The target was an antibiotic biosynthesis monooxygenase from Gammaproteobacteria.

Target sequence: MIYVTAELQIKPEVDLIQAKQQIQTFCSDMESEVGCVQATATYDVEDERRVILWERYQDQAAIEAHFAMPHTQAFIALGLTELVKATNSRF

Starting nanobody binder, numbered sequentially along the chain: QVQLQESGGGLVQPGGSLRLSCAASGDFSSVNVVGWYRQAPGHQRELVAVKTRHGFTYYTESVKGRFTISRDNARKMVYLQMNSLKPEDTAVYYCNAIRLDFSGGTMEPYFYWGQGTQVTVSS

Predicted complex (target, then binder):
């Protein structure tokens, strides 16, 4: 099991309500992936444009498959966020 | 640190075949995901096919059974074999690579794109 925290920044020109809706849809799509066990979006208590995605994958092959998914590429193409940092961990 | 160059596009009749090639330079062995995208005039770029280093593949529905993505690590090549071509396959085709860098306890995805090669399917 690989745990990922992905910090995203919602761009200042993007409508915050629409961005949150798209991020929720993306997380739901991620949980439909065979190898993705969890995808949960949380928002920084001081800046709602700073997002932490809490993700769990079965293994590295599942992470690679996640980047190959059509819904992942569609989300990236929306251009709503920038990836600030992603950290992989395990017990 | 990876550069991609497509070739093999051209004009072909409906029902014909083409093989697109994507030559990689740089550190291709670290690339985790390879793919092909296409963009027709007036449309967004769409995913055609992807292949992960561990063997996962995906094809968009309209090309299933007709297109095959493959990867040759020794030659640093990505291929798209396109059979039974239709006019709706007409587009600029782009090679794509994704490297997932896990150095230093972080994961950084790097996206690489080729310049594109035109495929035209017409009578």
């Amino acid at each position: 099991m690989i745990y990922v925290t992905a910090e995203l920044q919602i761009k200042p020109e993007v409508d915050l309500i629409q961005a949150k809706q798209q991020i929720q849809t993306f997380c739901s799509d991620m949980e439909s992936e065979v190898g993705c066990v969890q995808a949960t979006a949380t928002y920084d208590v001081e800046d709602e444009r700073r997002v932490i995605l809490w993700e769990r994958y079965q293994d590295q092959a599942a992470i690679e498959a996640h980047f190959a998914m059509p819904h992942t590429q569609a989300f990236i193409a929306l251009g709503l966020t920038e990836l600030v940092k992603a950290t992989n961990s395990r017990f | 640190q990876v550069q991609l160059q497509e070739s093999g596009g051209g004009l072909v009749q409906p029902g014909g075949s083409l093989r697109l090639s994507c030559a990689a330079s740089g550190d291709f062995s670290s690339v985790n995901v390879v793919g092909w995208y296409r963009q027709a005039p007036g449309h967004q770029r769409e995913l055609v096919a992807v292949k992960t280093r561990h063997g996962f593949t995906y094809y968009t529905e309209s090309v299933k059974g007709r297109f095959t993505i493959s990867r040759d690590n020794a030659r640093k090549m990505v291929y798209l074999q396109m059979n039974s071509l239709k006019p709706e396959d007409t587009a600029v085709y782009y090679c794509n690579a994704i490297r997932l860098d896990f150095s230093g306890g972080t994961m950084e995805p790097y996206f690489y794109w080729g310049q594109g090669t035109q495929v035209t399917v017409s009578s």

All structures and effects on binding below were computed predictions, not measurements.

## Candidate 1

With binder mutations Val50 to Met and Leu100 to Tyr, predicted affinity fell sharply. Val50, in CDR2, had rested on target Ala68, and Leu100, in CDR3, on target Glu64 and Phe67. No reliable complex emerged. Either larger side chain may have crowded this target helix.

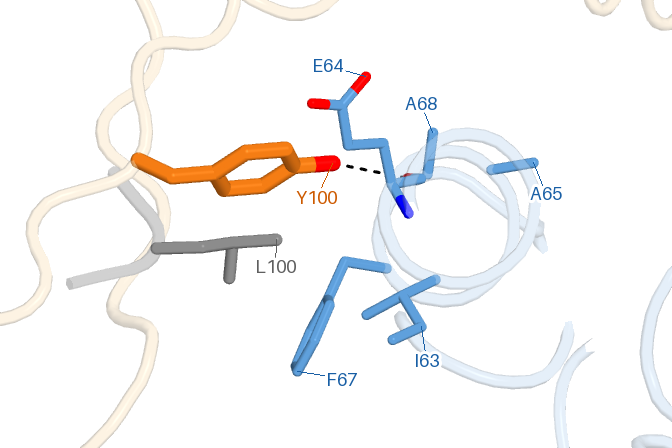
Binder Leu100 to Tyr near target Glu64, Phe67 and Ala68, with the old side chain gray, the new one orange and target residues blue. Throughout, dashed lines are the polar contacts of just the one model drawn; a bond that most other predictions lack is treated as absent in the text.

## Candidate 2

One would have expected the Met107 to Leu and Phe111 to Tyr variant to bind more tightly than the starting design, and it became the incumbent. In CDR3, Leu107 preserved methionine's packing on target Phe67 and Ala86 and its backbone hydrogen bond to Ala86. Tyr111 only grazed target Phe67, Gln73 and Ile76, whereas phenylalanine had packed against Phe67 and Ile76. Other CDR3 packing also loosened, so the contacts did not explain the gain.

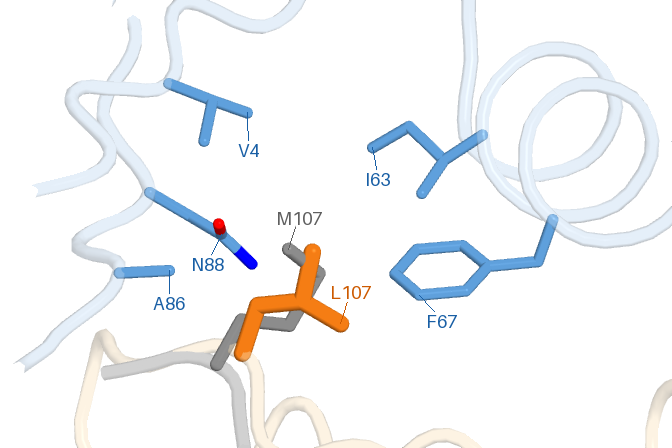
Binder Met107 to Leu near target Phe67 and Ala86.

## Candidate 3

With Arg53 to Tyr, Ile98 to Ser and Leu107 to Ile, binding was likely to be much poorer, and the complex could not be modelled with confidence. Tyrosine could not reproduce the salt bridge from CDR2's Arg53 to target Glu64, a plausible cost. However, Ile98 had brushed target Phe67 and Gln73, and Leu107 had held target Phe67 and Ala86, so no single mutation could be blamed.

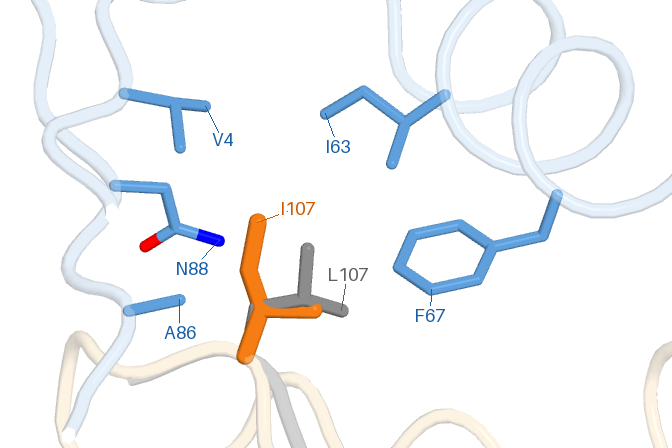
Binder Leu107 to Ile near target Val4, Ile63, Phe67 and Ala86.

## Candidate 4

His54 to Ile, in CDR2, was predicted to be strongly unfavorable. Isoleucine still lay against target Ala61, but binder Asn32 lost its hydrogen bond to target Glu64, and binder Arg53 lost its salt bridge there. New hydrogen bonds from framework Tyr37 to target Ala68 and Gln73 apparently did not compensate. The polar histidine may have helped organize the binder around the glutamate.

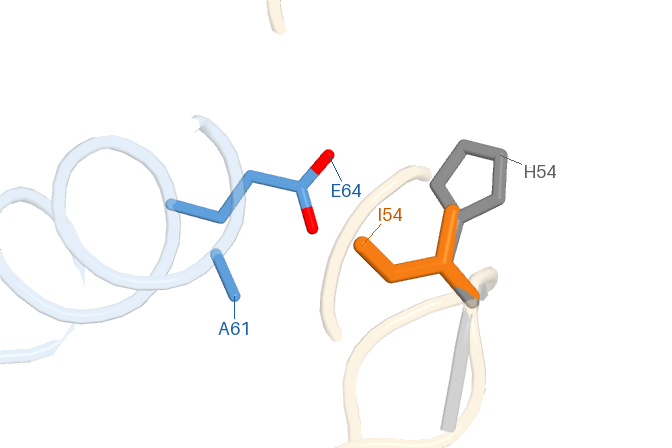
Binder His54 to Ile near target Ala61 and Glu64, with the old binder laid onto the new pose.

## Candidate 5

For Tyr58 to Asp, Thr106 to Ile and Tyr111 to Asp, computed affinity went down. CDR2's Tyr58 had packed on target Pro70, which aspartate scarcely reached. Ile106 skimmed the target strand around Thr87 much as threonine had, while Asp111 made no lasting contact. Trading aromatic rings for short, charged groups probably suited these largely nonpolar patches poorly.

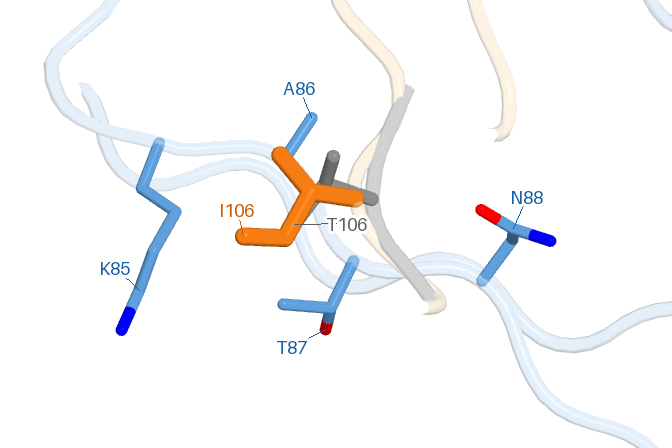
Binder Thr106 to Ile beside target Lys85, Ala86, Thr87 and Asn88.

## Candidate 6

The Asn32 to Asp and Leu107 to Pro variant was expected to bind more weakly than the incumbent. In CDR1, a hydrogen bond to target Glu64 gave way to a negative charge beside that acid, and binder Arg53 lost its salt bridge too. Pro107, which has no backbone NH, kept contact with target Phe67 but lost the backbone bond to Ala86. Either mutation could have accounted for the decline.

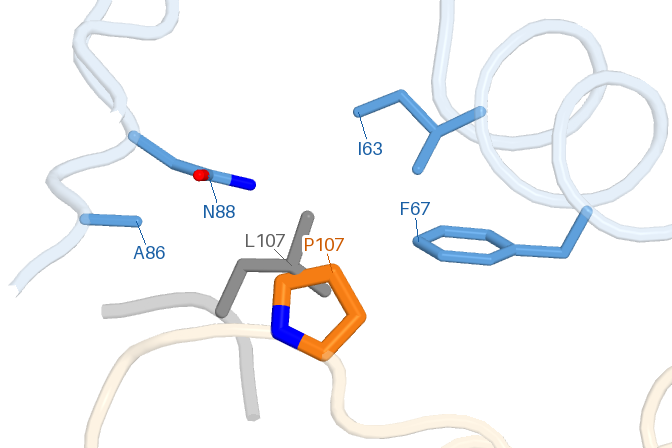
Binder Leu107 to Pro near target Phe67 and Ala86.

## Candidate 7

With Phe102 to Leu and Leu107 to Trp, both in CDR3, binding was likely to be poorer. Phe102 had covered target Gln60 and Ile63, but leucine only brushed Gln60. Trp107 touched target Phe67 without the backbone bond to Ala86, perhaps being too bulky to sit against the strand. Binder Asn32 and Arg53 also lost their polar links to target Glu64.

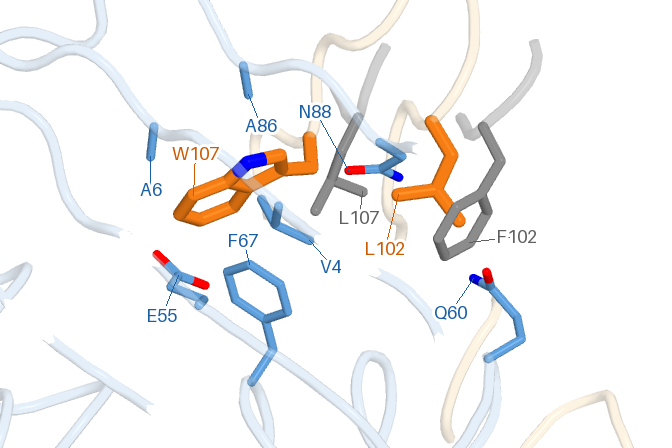
Binder Leu107 to Trp and Phe102 to Leu near target Gln60, Phe67 and Ala86.

## Candidate 8

Val33 to Pro was computed to be highly unfavorable and yielded no trustworthy pose. This CDR1 valine had packed on target Ala68. Proline may have removed that fit or distorted the backbone next to binder Asn32.

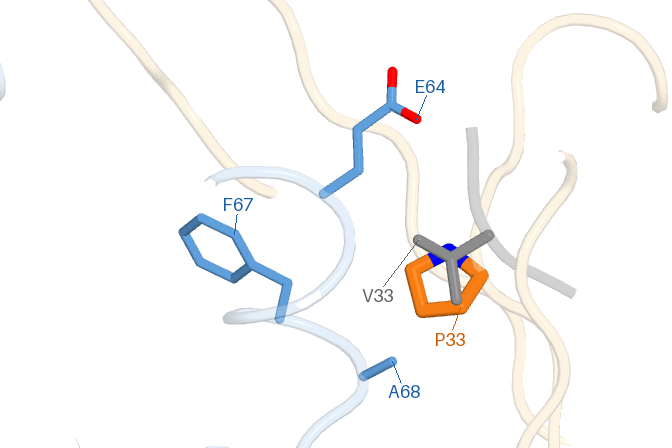
Binder Val33 to Pro near target Glu64, Phe67 and Ala68.

## Candidate 9

With Val50 to Asp, Gly105 to Thr and Tyr111 to Leu, predicted affinity rose, and all three mutations passed into the new incumbent. Asp50 still packed on target Ala68, and CDR3's Thr105 kept glycine's backbone hydrogen bond to target Asn88. Leu111 only grazed target Gln73, which gained a hydrogen bond from binder Tyr37, while binder Leu107 lost its packing on target Phe67. Threonine may have steadied the loop in a strand-like shape, but its contribution was not isolated.

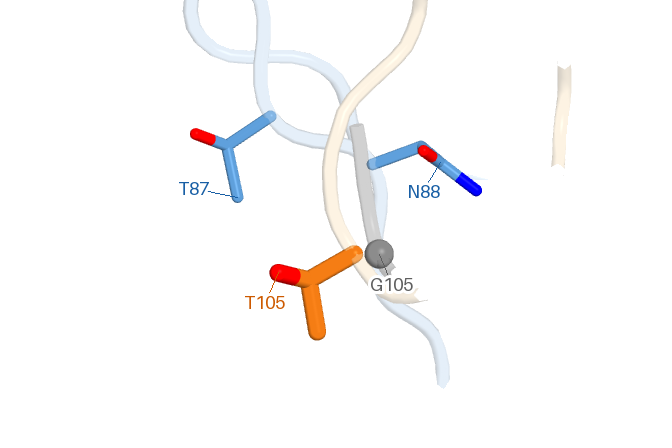
Binder Gly105 to Thr beside target Thr87 and Asn88.

## Candidate 10

One would have expected the Gly104 to Lys and Leu107 to Thr variant to bind more weakly. CDR3's Gly104 had lightly touched target Asn88, whereas lysine found no stable partner. Thr107 retained the backbone bond to target Ala86 but not the packing, suggesting that a nonpolar side chain mattered alongside the bond. Losing glycine's flexibility could also have contributed.

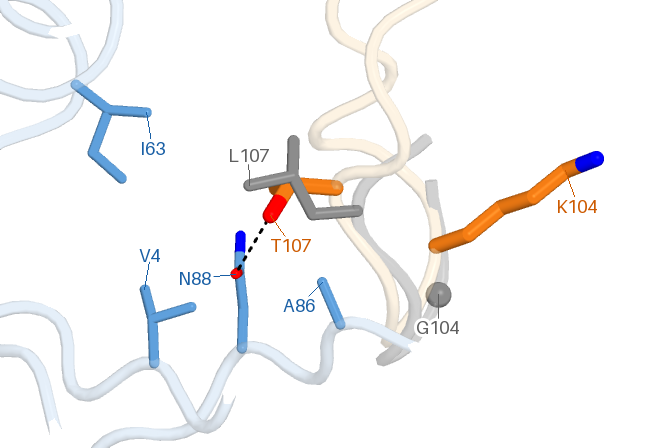
Binder Leu107 to Thr and Gly104 to Lys near target Ala86 and Asn88.

## Candidate 11

With Arg53 to Tyr, His54 to Met and Leu107 to Gly, binding was likely to be far poorer. Met54 added packing and a backbone hydrogen bond to target Glu64, but Tyr53 replaced the salt bridge with a glancing contact. Gly107 let go of target Ala86, and binder Thr105 lost its backbone bond to target Asn88. Weakening the hold on both helix and strand probably outweighed the additions.

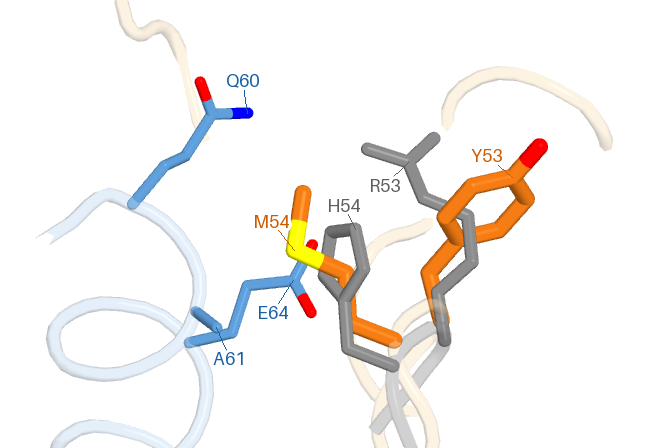
Binder His54 to Met and Arg53 to Tyr near target Gln60, Ala61 and Glu64.

## Candidate 12

Tyr58 to Lys was predicted to be very unfavorable, with no dependable placement of the binder. Tyrosine had offered target Pro70 a flat aromatic face, a common partner for proline. Together with the earlier Asp58 candidate, this suggested that the site preferred a ring to a charge of either sign.

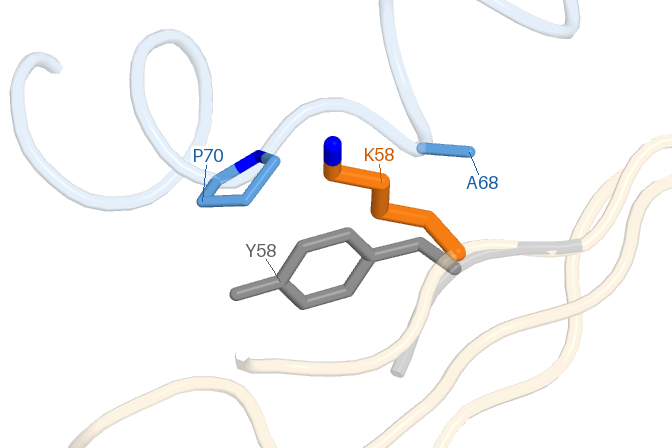
Binder Tyr58 to Lys near target Ala68 and Pro70.

## Candidate 13

For Leu111 to Tyr, computed affinity went up, and the reversion joined the incumbent. Leucine had brushed only target Gln73, while tyrosine also reached Phe67 and Ile76. That broader, light coverage may have helped, although binder Tyr37 lost its hydrogen bond to Gln73. In hindsight, Candidate 9 had probably gained in spite of Leu111.

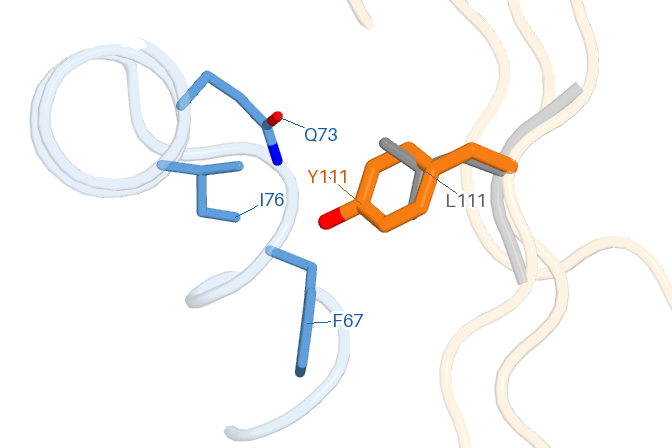
Binder Leu111 to Tyr near target Phe67, Gln73 and Ile76.

## Candidate 14

The Ile98 to Arg and Tyr111 to Gln variant was expected to bind much more weakly than the incumbent. Both original CDR3 residues had bordered target Phe67 and Gln73, and no credible complex remained after their replacement. Charged or strongly polar groups may have been poorly accommodated beside the phenylalanine ring.

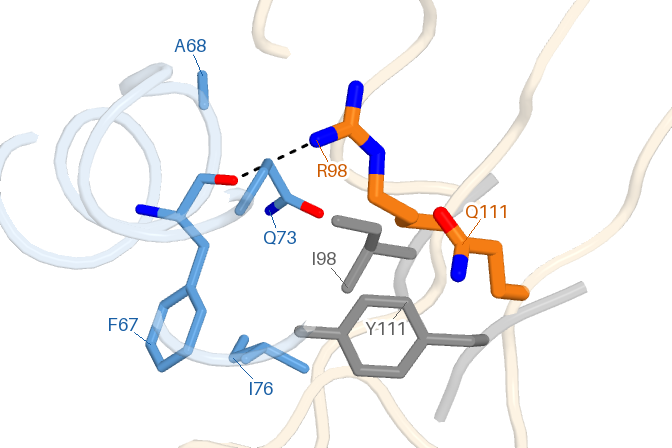
Binder Ile98 to Arg and Tyr111 to Gln near target Phe67, Gln73 and Ile76.

## Candidate 15

With Thr52 to Trp and Thr105 to His, binding was likely to be much poorer, and the pose was unresolved. CDR2's Thr52 had sat against target Glu64, where tryptophan may have been too large. Thr105 had bonded through its backbone to target Asn88, and histidine's effect there could not be separated.

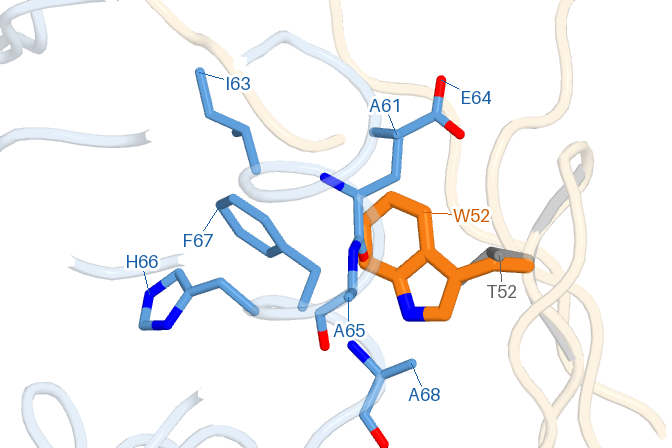
Binder Thr52 to Trp near target Glu64, Ala65 and Ala68, with the variant laid onto the earlier design's pose.

## Candidate 16

Asp50 to Glu with Gly104 to Asn was predicted to be strongly unfavorable. Glu50 still packed on target Ala68, and Asn104 still skimmed target Asn88, so the contacts offered no explanation. Both candidates with a longer residue at binder position 50 had now fared badly, as had both replacing Gly104, though always alongside another mutation.

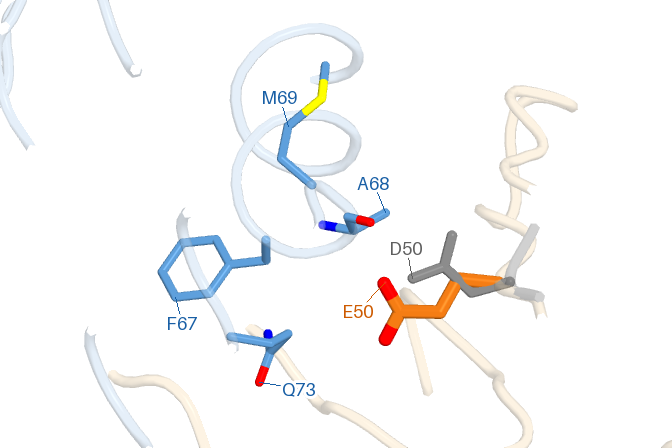
Binder Asp50 to Glu near target Phe67, Ala68, Met69 and Gln73.

## Candidate 17

With Val33 to Ala and Leu100 to Asn, computed affinity dropped steeply, and no convincing pose was found. Val33 had contacted target Ala68, while Leu100 had spanned target Ile63, Glu64 and Phe67. Shrinking one and making the other polar probably stripped hydrophobic packing from the helix.

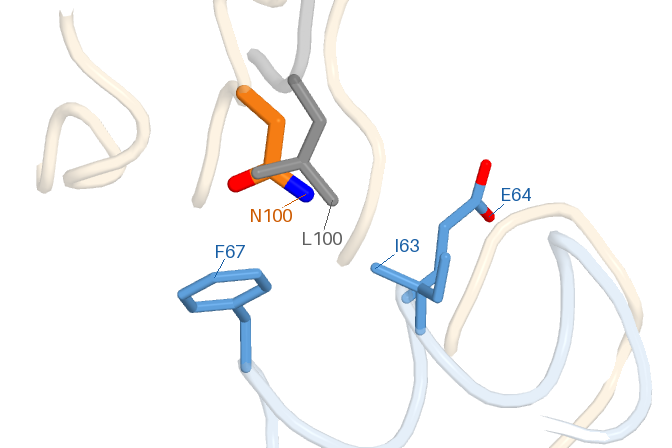
Binder Leu100 to Asn near target Ile63, Glu64 and Phe67.

## Candidate 18

One would have expected the Leu100 to Phe variant to bind more weakly. The ring kept contact with target Glu64 and Phe67 but lost Ile63, which binder Leu107 picked up. Binder Pro109 also came away from target Leu83. Leucine's branched shape seemed to matter here as well as its hydrophobicity.

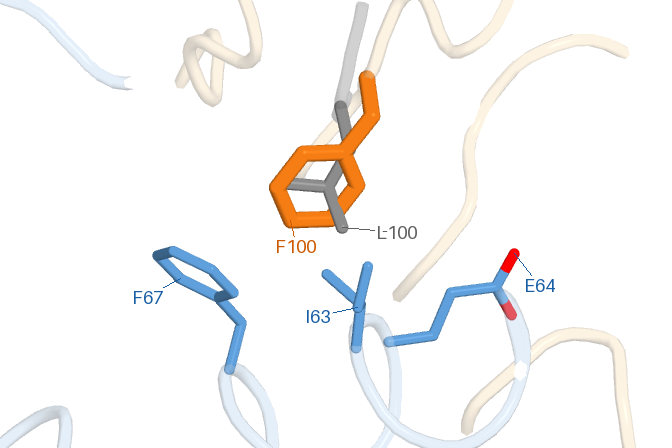
Binder Leu100 to Phe near target Ile63, Glu64 and Phe67.

## Candidate 19

With Phe102 to Met and Leu107 to Ile, binding was likely to be better, and both mutations were kept. Met102 preserved the packing on target Gln60 and Ile63. Ile107 retained the backbone bond to target Ala86 and shifted its packing from that residue to Val4, Ile63 and Asn88. Binder Thr105 gained a further hydrogen bond to Asn88. Isoleucine's preference for strands may have helped, although methionine could share the credit. The result also made Ile107 a less likely culprit in Candidate 3.

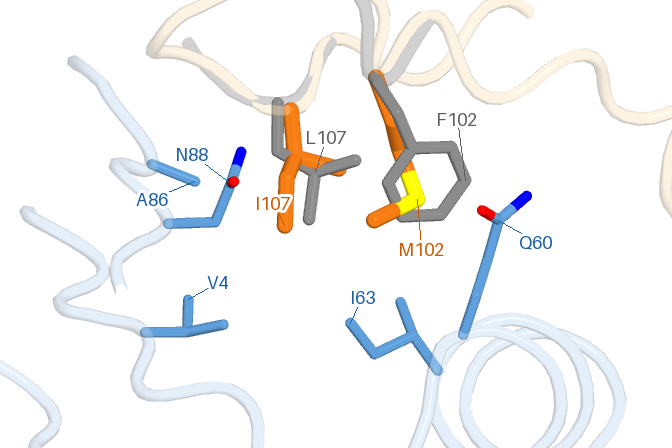
Binder Leu107 to Ile and Phe102 to Met near target Val4, Gln60, Ile63, Ala86 and Asn88.

## What the predictions favored

Candidate 19 was the best design overall, with a confidently modelled interface and much stronger predicted binding than the start. It carried Val50 to Asp, Phe102 to Met, Gly105 to Thr, Met107 to Ile and Phe111 to Tyr.

Final binder sequence: QVQLQESGGGLVQPGGSLRLSCAASGDFSSVNVVGWYRQAPGHQRELVADKTRHGFTYYTESVKGRFTISRDNARKMVYLQMNSLKPEDTAVYYCNAIRLDMSGTTIEPYYYWGQGTQVTVSS

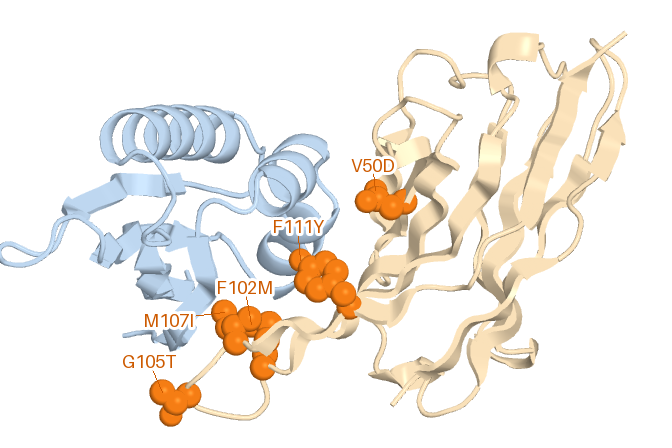
The final complex, with the target pale blue, the binder pale orange and side chains that differ from the start as orange spheres.

The predictions favored a binder that held both the target's helical face and the neighboring strand. Target Glu64 wanted polar partners, supplied by binder Asn32, His54 and the positive Arg53. The surrounding surface suited closely fitted packing: binder Val33 against target Ala68, Leu100 against Ile63 and Phe67, and the aromatic Phe56 and Tyr58 against Met69 and Pro70, respectively. Short side chains sat well at binder positions 50 and 52, methionine fitted at 102, and tyrosine beat leucine at 111.

Along the strand, the favored designs kept backbone hydrogen bonds from binder positions 105 and 107 to target Asn88 and Ala86, with a medium-sized hydrophobic side chain at 107.

The clearest mutations to avoid, each tested alone in the binder, were proline at 33, isoleucine at 54, lysine at 58 and phenylalanine at 100. Combined mutations argued more tentatively against an acid at 32, losing Arg53, added bulk at 50 or 52, replacing Gly104, and proline, glycine, threonine or tryptophan at 107.